Antibody recognition of a helical surface on adenylosuccinate lyase

The surface covered by this antibody Fv was a mostly helical face of adenylosuccinate lyase from an unclassified Luteimonas, where exposed leucines and alanines lay among glutamates and arginines. Nothing was measured at the bench: every structure was a computer prediction, and every outcome was judged from the modelled interface.

Target sequence: MPHRNLDTLFAAWEGELVLLFEAKPGIEEFWQHWHEREAVIERLVTPELAAFADAAFDRLLTLAEAHGYGRRPRRTATDQTADTAATPPAPNTPSTR

Starting antibody: VH: QVQLVQSGAEVKKPGASVKVSCKAFGYISQFDLIHWVRQAPGQGLEWVGWIFPNIGKTNYAQKFQGRVTMTRDTSISTAYMELSRLRSDDTAVYYCARSTLFILAFDIWGQGTMVTVSS VL: DIQMTQSPSSVSASVGDRVTIACRASESVVDELNWYQQRPGKAPQLLIYAADNLHSGVPSRFSGSGSGTDFTLTINSLQPEDFATYYCQQGSINSSTFGGGTKLEIK

In silico complex, binder last:
Amino acid sequence: MPHRNLDTLFAAWEGELVLLFEAKPGIEEFWQHWHEREAVIERLVTPELAAFADAAFDRLLTLAEAHGYGRRPRRTATDQTADTAATPPAPNTPSTR
Amino acid sequence: QVQLVQSGAEVKKPGASVKVSCKAFGYISQFDLIHWVRQAPGQGLEWVGWIFPNIGKTNYAQKFQGRVTMTRDTSISTAYMELSRLRSDDTAVYYCARSTLFILAFDIWGQGTMVTVSS
Amino acid sequence: DIQMTQSPSSVSASVGDRVTIACRASESVVDELNWYQQRPGKAPQLLIYAADNLHSGVPSRFSGSGSGTDFTLTINSLQPEDFATYYCQQGSINSSTFGGGTKLEIK
Repeated sequence: MPHRNLDTLFAAWEGELVLLFEAKPGIEEFWQHWHEREAVIERLVTPELAAFADAAFDRLLTLAEAHGYGRRPRRTATDQTADTAATPPAPNTPSTR
Repeated sequence: QVQLVQSGAEVKKPGASVKVSCKAFGYISQFDLIHWVRQAPGQGLEWVGWIFPNIGKTNYAQKFQGRVTMTRDTSISTAYMELSRLRSDDTAVYYCARSTLFILAFDIWGQGTMVTVSS
Repeated sequence: DIQMTQSPSSVSASVGDRVTIACRASESVVDELNWYQQRPGKAPQLLIYAADNLHSGVPSRFSGSGSGTDFTLTINSLQPEDFATYYCQQGSINSSTFGGGTKLEIK
């Protein structure tokens, strides 16, 4: 099955996220780590696997929301534009060690 | 600059235990892992396991389950590996090394600790 | 556990040569494959992470390629200081495995 490699990678990422949730990082620090891992996975997503990858990302985002890492708290309702995706801002640097 | 500094060489008899320390100097993220890797003389590298110092959780290679214990003392930025019921084929250099949670590449290594097991 | 097979186990080459070292995983590791250099008597040093990312301070003559099960480390224009043993490593939160190593000998 062509998505079996991505399945394995998303399962590994879920294990990493569980450890990260137990460490209780701040919201900004959590999303910085998320962006780093997301960028790696997105480089591997082909058009044929896009729907599969989107569903897997959505599942992990739901898990993150359950652990308190959802959308940033809204300011006033009048400035709501694109936070329905629960996606953090685009990263401004690649992953560093 | 980050450094990992390990305890000195050990000589042990078969059946004993050894505990090696790995002290971090400089910045280590609270989300970094400390790995242990060993290398018998003239042989390749063998992963032993990791500890997540933030919460103390560990994961050991199956070969070492039941004989290895990894601990840490966060107040002195130190991780430990204890290997019990030593035998001669445990003779090796034991390295500690750092990775992040998400990229399990070991970018910082300790200098290594020689453990010799002989009768 | 994933098994990592390196080939060749040793290679002899001259300064200026291009050398390639192969690493094969027993099952797909996607891009979670790293390369290390170990000089005699020293700790290993990271060369390449996530298949093709050059670690900071590593000379550009080193490069990595591959994905899935088949990976290659390439050294262009071999230098005398490149005499060392090279290891691939698959790393995940669940387990990590090193290849058996490739000893590079300079003629």

Antibody residues carry the prefix H: for the heavy chain or L: for the light chain, and target residues carry none. Numbering is sequential along each chain and follows no antibody scheme.

At the start, H:Phe31, H:Trp50, H:Phe52 and H:Leu101 gathered around a nonpolar patch formed by Leu19, Leu20 and Ala23, while the light chain reached across to Asn5, Leu9, Arg37 and Arg43. Each trial was made on the best design so far, called the template, and compared with it.

1. H:p.Phe52Val + L:p.Ile93His greatly reduced predicted binding. In the template, H:Phe52 of CDR-H2 lay against Leu19 and Ala23, and L:Ile93 of CDR-L3 against Gly15, Glu16 and Leu19. The variant could not be placed reliably. Shrinking one side chain and making the other more polar probably uncovered Leu19, although neither mutation could be blamed alone.

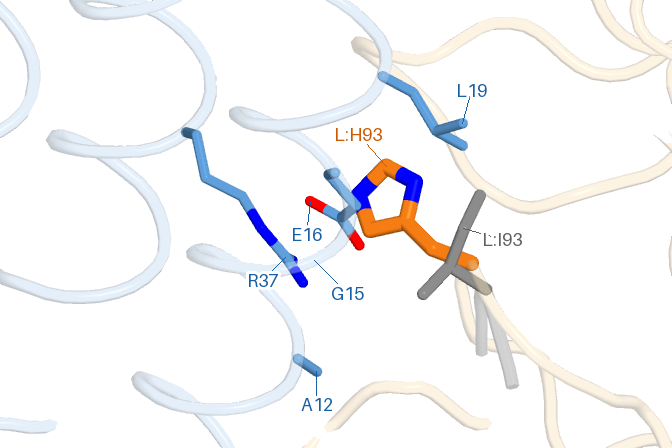
L:p.Ile93His is overlaid on the template's pose near Gly15, Glu16 and Leu19, with the old side chain gray, the new one orange and target residues blue. These views use one predicted model apiece and draw its polar contacts as dashes; the text counts only contacts that most of the models share.

2. H:p.Phe102Glu, in CDR-H3, left predicted binding essentially unchanged, and the template was kept. The phenylalanine had rested on His33. The glutamate hydrogen-bonded to that histidine and lay against Glu36 and Arg37, but its negative charge came close to that of Glu36. The new bond and the repulsion may have roughly cancelled.

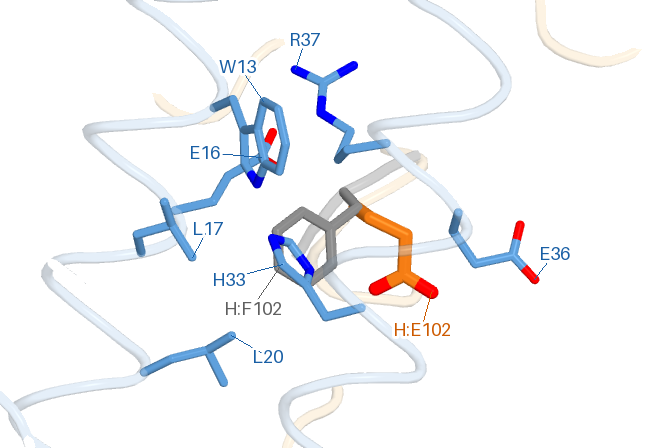
H:p.Phe102Glu is shown with target residues including His33, Glu36 and Arg37.

3. H:p.Leu101Ile was predicted to diminish binding. This CDR-H3 leucine had sat on Leu19 and Leu20, and no dependable pose emerged for its replacement. Isoleucine has the same size but branches nearer the backbone, so the site appeared to depend on shape as well as hydrophobicity.

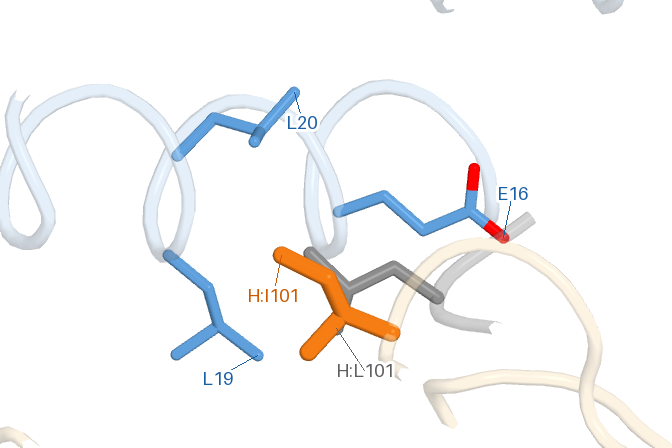
H:p.Leu101Ile is shown beside Glu16, Leu19 and Leu20.

4. With H:p.Ile55Asn + H:p.Ile103Tyr, predicted binding stayed about level, and neither mutation was retained. In CDR-H2, H:Asn55 replaced a packing contact on Glu22 with a hydrogen bond. In CDR-H3, H:Tyr103 grazed Arg37 and Val40, where the isoleucine had made no lasting contact. The pose shifted and H:Phe102 left His33, which may have offset any gain.

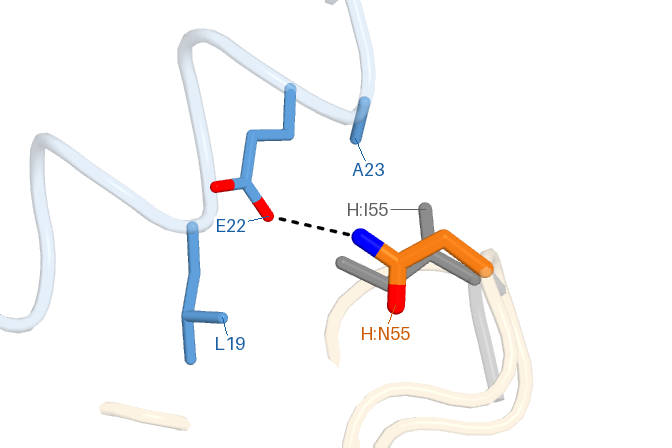
H:p.Ile55Asn appears with Leu19, Glu22 and Ala23.

5. H:p.Asn54Gly reduced predicted binding. The CDR-H2 asparagine had leaned on Ala23, and the variant's position on the target was uncertain. Glycine removes the side chain and frees the backbone, so it may have both cost that contact and loosened the loop carrying H:Phe52.

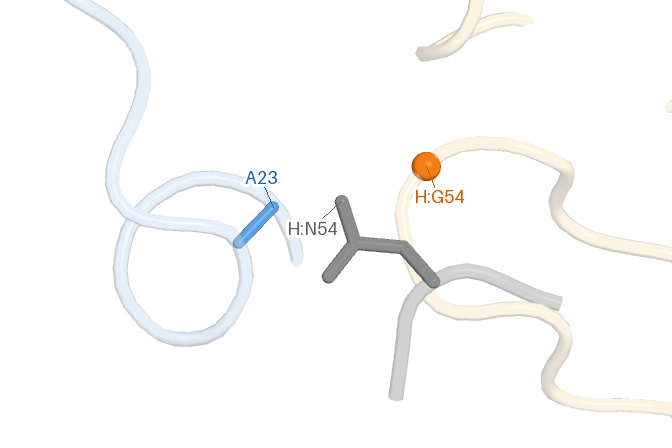
H:p.Asn54Gly is drawn next to Ala23.

6. After H:p.Leu101Arg + H:p.Phe102Gln, predicted binding was sharply reduced. These CDR-H3 neighbours had covered Leu19, Leu20 and His33, and the variant gave no trustworthy pose. Burying an arginine against leucines would be costly, and the earlier trials had shown H:Leu101 to be the more sensitive position. The arginine was therefore the likelier cause, though it was not tested alone.

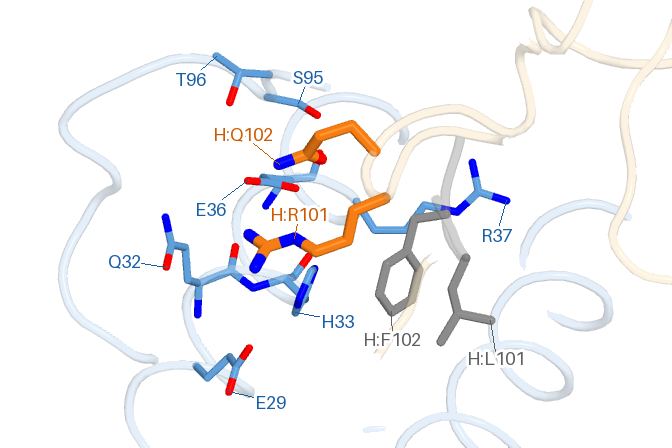
H:p.Leu101Arg + H:p.Phe102Gln is overlaid on the template's pose, with Glu29, His33, Glu36 and Arg37 among the residues drawn.

7. L:p.Val30Ala improved predicted binding, and this variant became the template. The CDR-L1 valine had touched Asn5, Leu9 and Leu44; the alanine kept the first two and exchanged Leu44 for Thr8. As the pose shifted, H:Phe31 gained His33 and H:Asn54 lost Ala23. The smaller side chain perhaps let the loop settle more comfortably against the target's first helix.

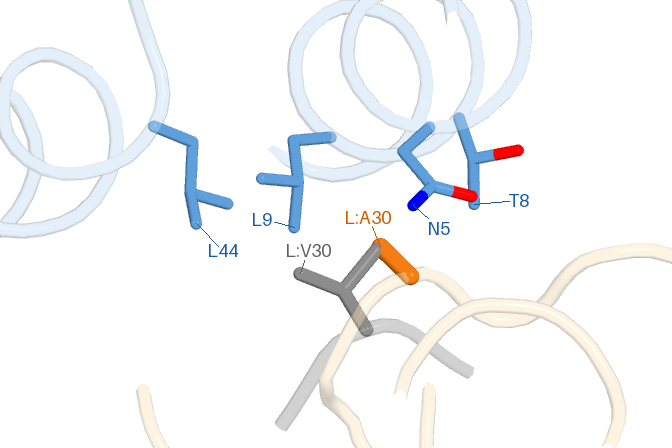
L:p.Val30Ala is shown among Asn5, Thr8, Leu9 and Leu44.

8. H:p.Gln30Lys + L:p.His55Glu made little difference to predicted binding and was set aside. In CDR-H1, the lysine turned a hydrogen bond with Glu29 into a salt bridge, while the CDR-L2 position had no steady target partner before or after. Exposed salt bridges often add little over a hydrogen bond because water competes for both charges, which may have applied here.

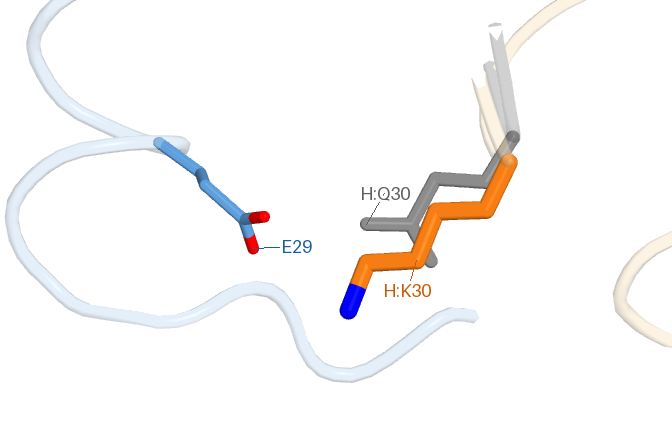
H:p.Gln30Lys is drawn with Glu29.

9. H:p.Thr100Val + L:p.His55Gln was predicted to diminish binding severely. H:Thr100 in CDR-H3 had only brushed Pro91 in the target's tail, and L:His55 had made no regular contact. The variant could not be positioned with confidence, and such sparse contacts did not explain the loss. Valine resembles threonine but lacks its hydroxyl, so a role for that group in shaping the loop was possible, though the paired mutations left this open.

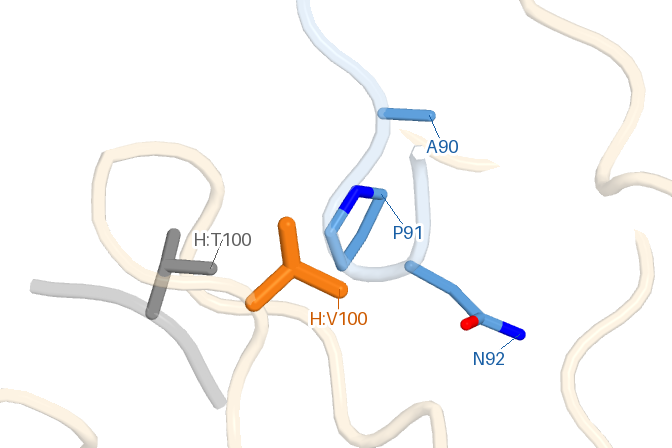
H:p.Thr100Val is overlaid on the template's pose near Ala90, Pro91 and Asn92.

10. The framework mutation L:p.Tyr49Ile reduced predicted binding. Neither side chain held a consistent target contact, yet the pose moved. Direct contacts thus gave no explanation. A tyrosine just before CDR-L2 often supports CDR-H3 in antibodies, so the effect may have been indirect.

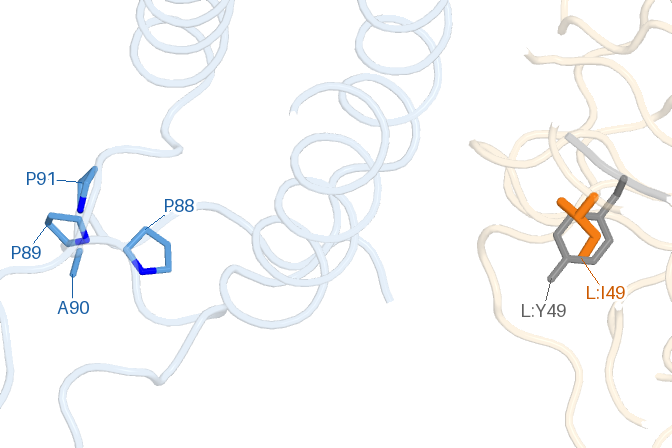
L:p.Tyr49Ile appears with Pro88, Pro89, Ala90 and Pro91.

11. With L:p.Val29Tyr, predicted binding was greatly reduced. The CDR-L1 valine had scarcely reached Thr8, whereas the tyrosine packed against it. Elsewhere, L:Ala30 lost Thr8, H:Tyr27 met Pro94, and L:Glu32 was no longer near the like charge of Glu16. These changes did not account for so large a loss. This position commonly points inward to anchor the loop, and a bulky ring may have strained it.

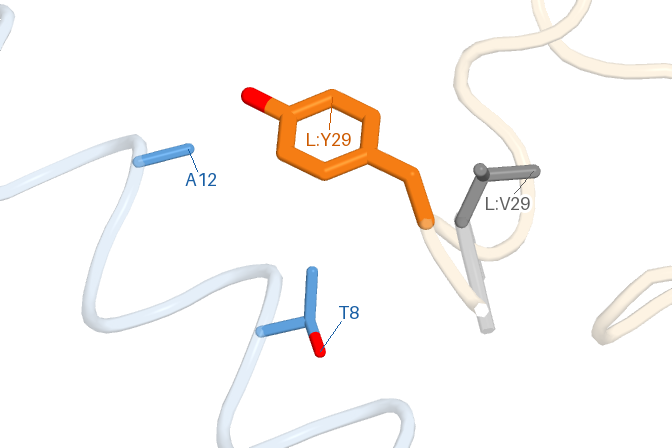
L:p.Val29Tyr is shown beside Thr8 and Ala12.

12. H:p.Thr100Asp diminished predicted binding. The threonine's faint touch on Pro91 disappeared, and the aspartate found no stable partner on the target. So slight a contact seemed an insufficient cause. Together with trial 9, the result suggested that threonine served the structure of CDR-H3 in a way that neither a nonpolar nor an acidic substitute reproduced.

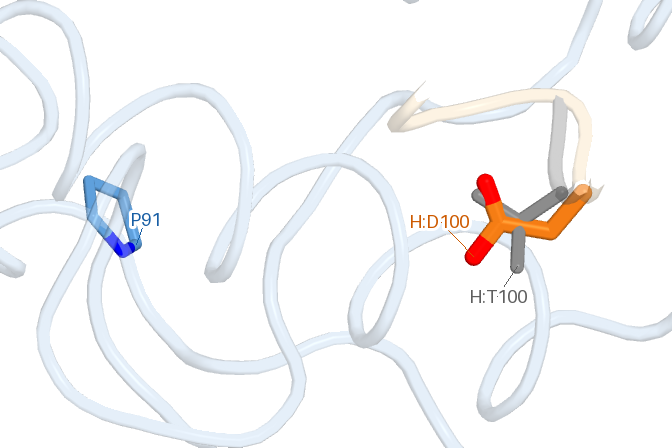
H:p.Thr100Asp is drawn with Pro91.

13. L:p.Ile93Leu left predicted binding much the same, so the isoleucine stayed. The leucine in CDR-L3 kept Glu16 and Leu19 but gave up Gly15. The pose shifted, separating H:Phe31 from His33 and H:Phe102 from Glu16. Unlike H:Leu101, this position apparently accepted either isomer, perhaps because both still covered Leu19.

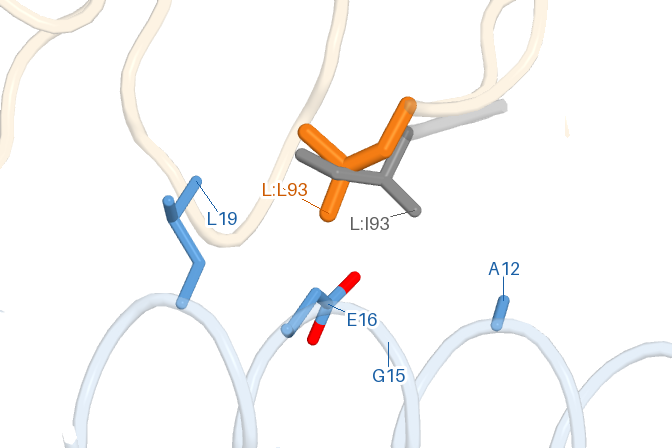
L:p.Ile93Leu is shown among Ala12, Gly15, Glu16 and Leu19.

14. H:p.Ile55Ser + H:p.Lys57Arg was predicted to boost binding, and both CDR-H2 mutations entered the template. H:Ile55 had lain against Glu22 and Ala23; the serine stayed on Glu22 and hydrogen-bonded to it. The arginine preserved the lysine's contact with Leu19 and salt bridge to Glu22, and added packing on Val18 and Glu22. A hydroxyl and a broad guanidinium group plausibly suited this carboxylate better, though their shares could not be separated. The pose also shifted: H:Asn54 regained Ala23, H:Leu101 formed a backbone hydrogen bond with Arg37, and L:Glu27 hydrogen-bonded to Thr8. In exchange, H:Gln30 lost Glu29, H:Phe31 lost His33 and H:Phe102 lost Glu16.

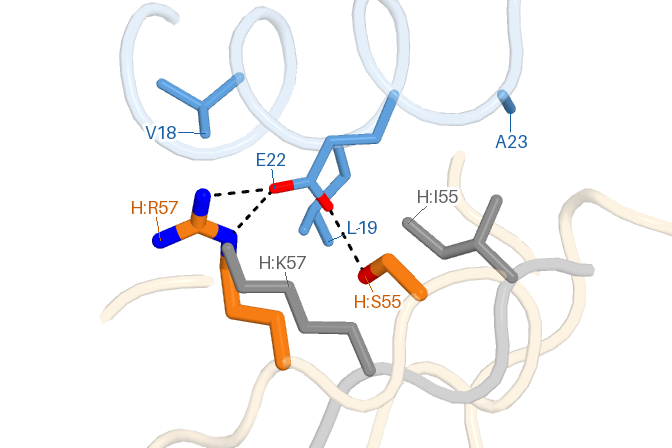
H:p.Ile55Ser + H:p.Lys57Arg is shown with Val18, Leu19, Glu22 and Ala23.

15. With L:p.Glu32Tyr, predicted binding was improved, and the mutation was carried forward. This CDR-L1 glutamate had formed a salt bridge with Arg37 in the starting design but by now hardly reached it. The tyrosine rested on Val40 instead. The gain probably came from trading a poorly paired charge for a ring able to cover nonpolar surface.

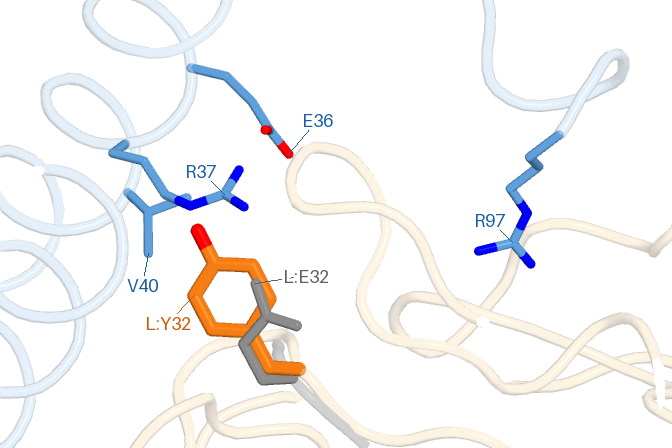
L:p.Glu32Tyr appears with Glu36, Arg37, Val40 and Arg97.

16. H:p.Ile103Arg had no appreciable effect on predicted binding and was not kept. Neither residue at this CDR-H3 position engaged the target consistently. Elsewhere, L:Glu27 gained packing on Thr8, while H:Phe102 lost a backbone hydrogen bond with Arg37. As in trial 4, the position seemed tolerant because its side chain took little part in the interface.

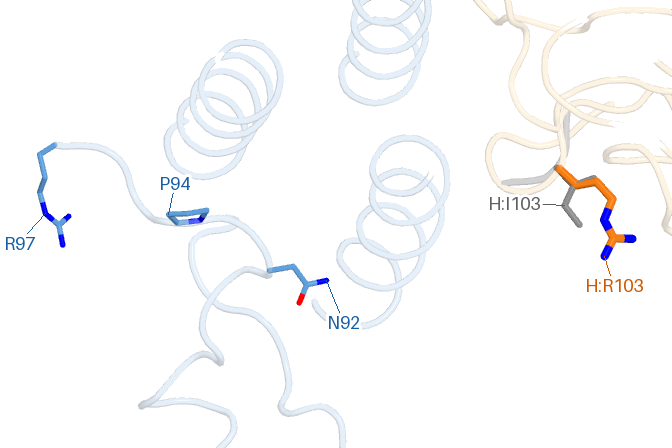
H:p.Ile103Arg is drawn with Asn92, Pro94 and Arg97.

17. After H:p.Gln30Glu + L:p.Asp31Trp, predicted binding was about unchanged, and the template stood. In CDR-L1, the tryptophan gave up the aspartate's salt bridge with Arg43, spread over Leu9, Ala12, Trp13, Glu16, Arg37, Val40 and Ile41, and hydrogen-bonded to Glu16. Its neighbours gained contacts with Arg4 and Asn5, but L:Tyr32 moved from Val40 to Ala12, L:Ile93 lost Ala12 and H:Arg57 lost Val18. In CDR-H1, a glutamine that had skimmed Ala23 became a negative charge near Glu29. That repulsion and the lost contacts may have balanced the extensive new packing.

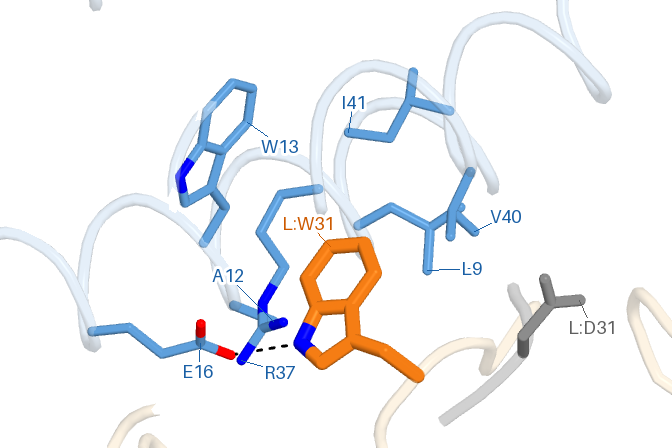
L:p.Asp31Trp is shown near Leu9, Trp13, Glu16, Arg37 and Val40, with the template overlaid on the variant's pose.

18. H:p.Phe31Leu + H:p.Leu33His strongly reduced predicted binding. In CDR-H1, the phenylalanine had spanned Leu20, Ala23, Pro25 and Glu29, while H:Leu33 had just reached Leu19. No reliable pose was obtained. Losing the broad ring, placing a polar histidine beside the nonpolar patch, or both could have been responsible.

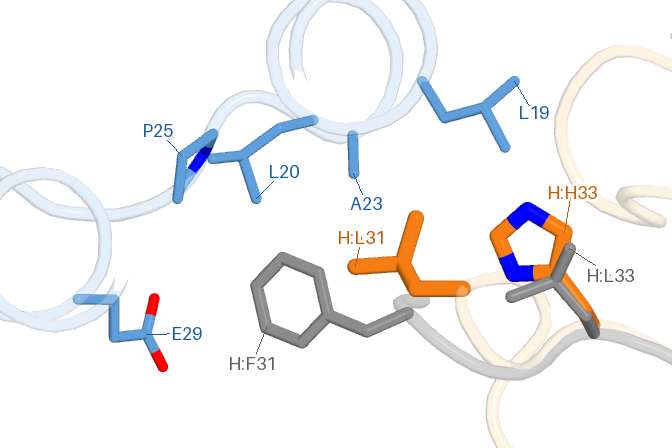
H:p.Phe31Leu + H:p.Leu33His is overlaid on the template's pose with Leu19, Leu20, Ala23, Pro25 and Glu29.

The best design was the template established in trial 15, carrying H:p.Ile55Ser + H:p.Lys57Arg + L:p.Val30Ala + L:p.Glu32Tyr. Its predicted binding was greatly improved over the start, and its interface was modelled with confidence.

Final antibody: VH: QVQLVQSGAEVKKPGASVKVSCKAFGYISQFDLIHWVRQAPGQGLEWVGWIFPNSGRTNYAQKFQGRVTMTRDTSISTAYMELSRLRSDDTAVYYCARSTLFILAFDIWGQGTMVTVSS VL: DIQMTQSPSSVSASVGDRVTIACRASESVADYLNWYQQRPGKAPQLLIYAADNLHSGVPSRFSGSGSGTDFTLTINSLQPEDFATYYCQQGSINSSTFGGGTKLEIK

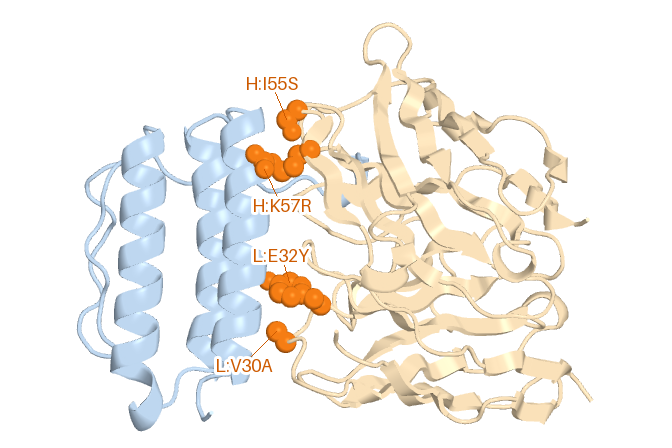
The whole final complex is shown with the target pale blue, the antibody pale orange and the side chains that differ from the start as orange spheres.

The predictions favored a binder that covered Leu19, Leu20 and Ala23 with well-fitted nonpolar side chains: the rings of H:Phe31, H:Trp50 and H:Phe52, leucine in preference to isoleucine at H:101, and either isomer at L:93. At the edge of that patch they favored keeping H:Asn54 against Ala23 and meeting Glu22 with the small hydroxyl of H:Ser55 together with the positive charge of H:Arg57. In CDR-L1 they preferred a small residue at L:30 against Leu9 and a tyrosine at L:32 against Val40, with L:Asp31 paired to Arg43 in the final model.

The changes to avoid, on these predictions, were smaller, polar or charged replacements around the leucine patch, though these were mostly tested in pairs, along with glycine at H:54 and bulk at L:29. H:Thr100 and L:Tyr49 were best left alone despite having little or no target contact. H:30, H:102 and H:103 tolerated the substitutions in the neutral trials, where an added hydrogen bond, salt bridge or contact brought no net predicted gain.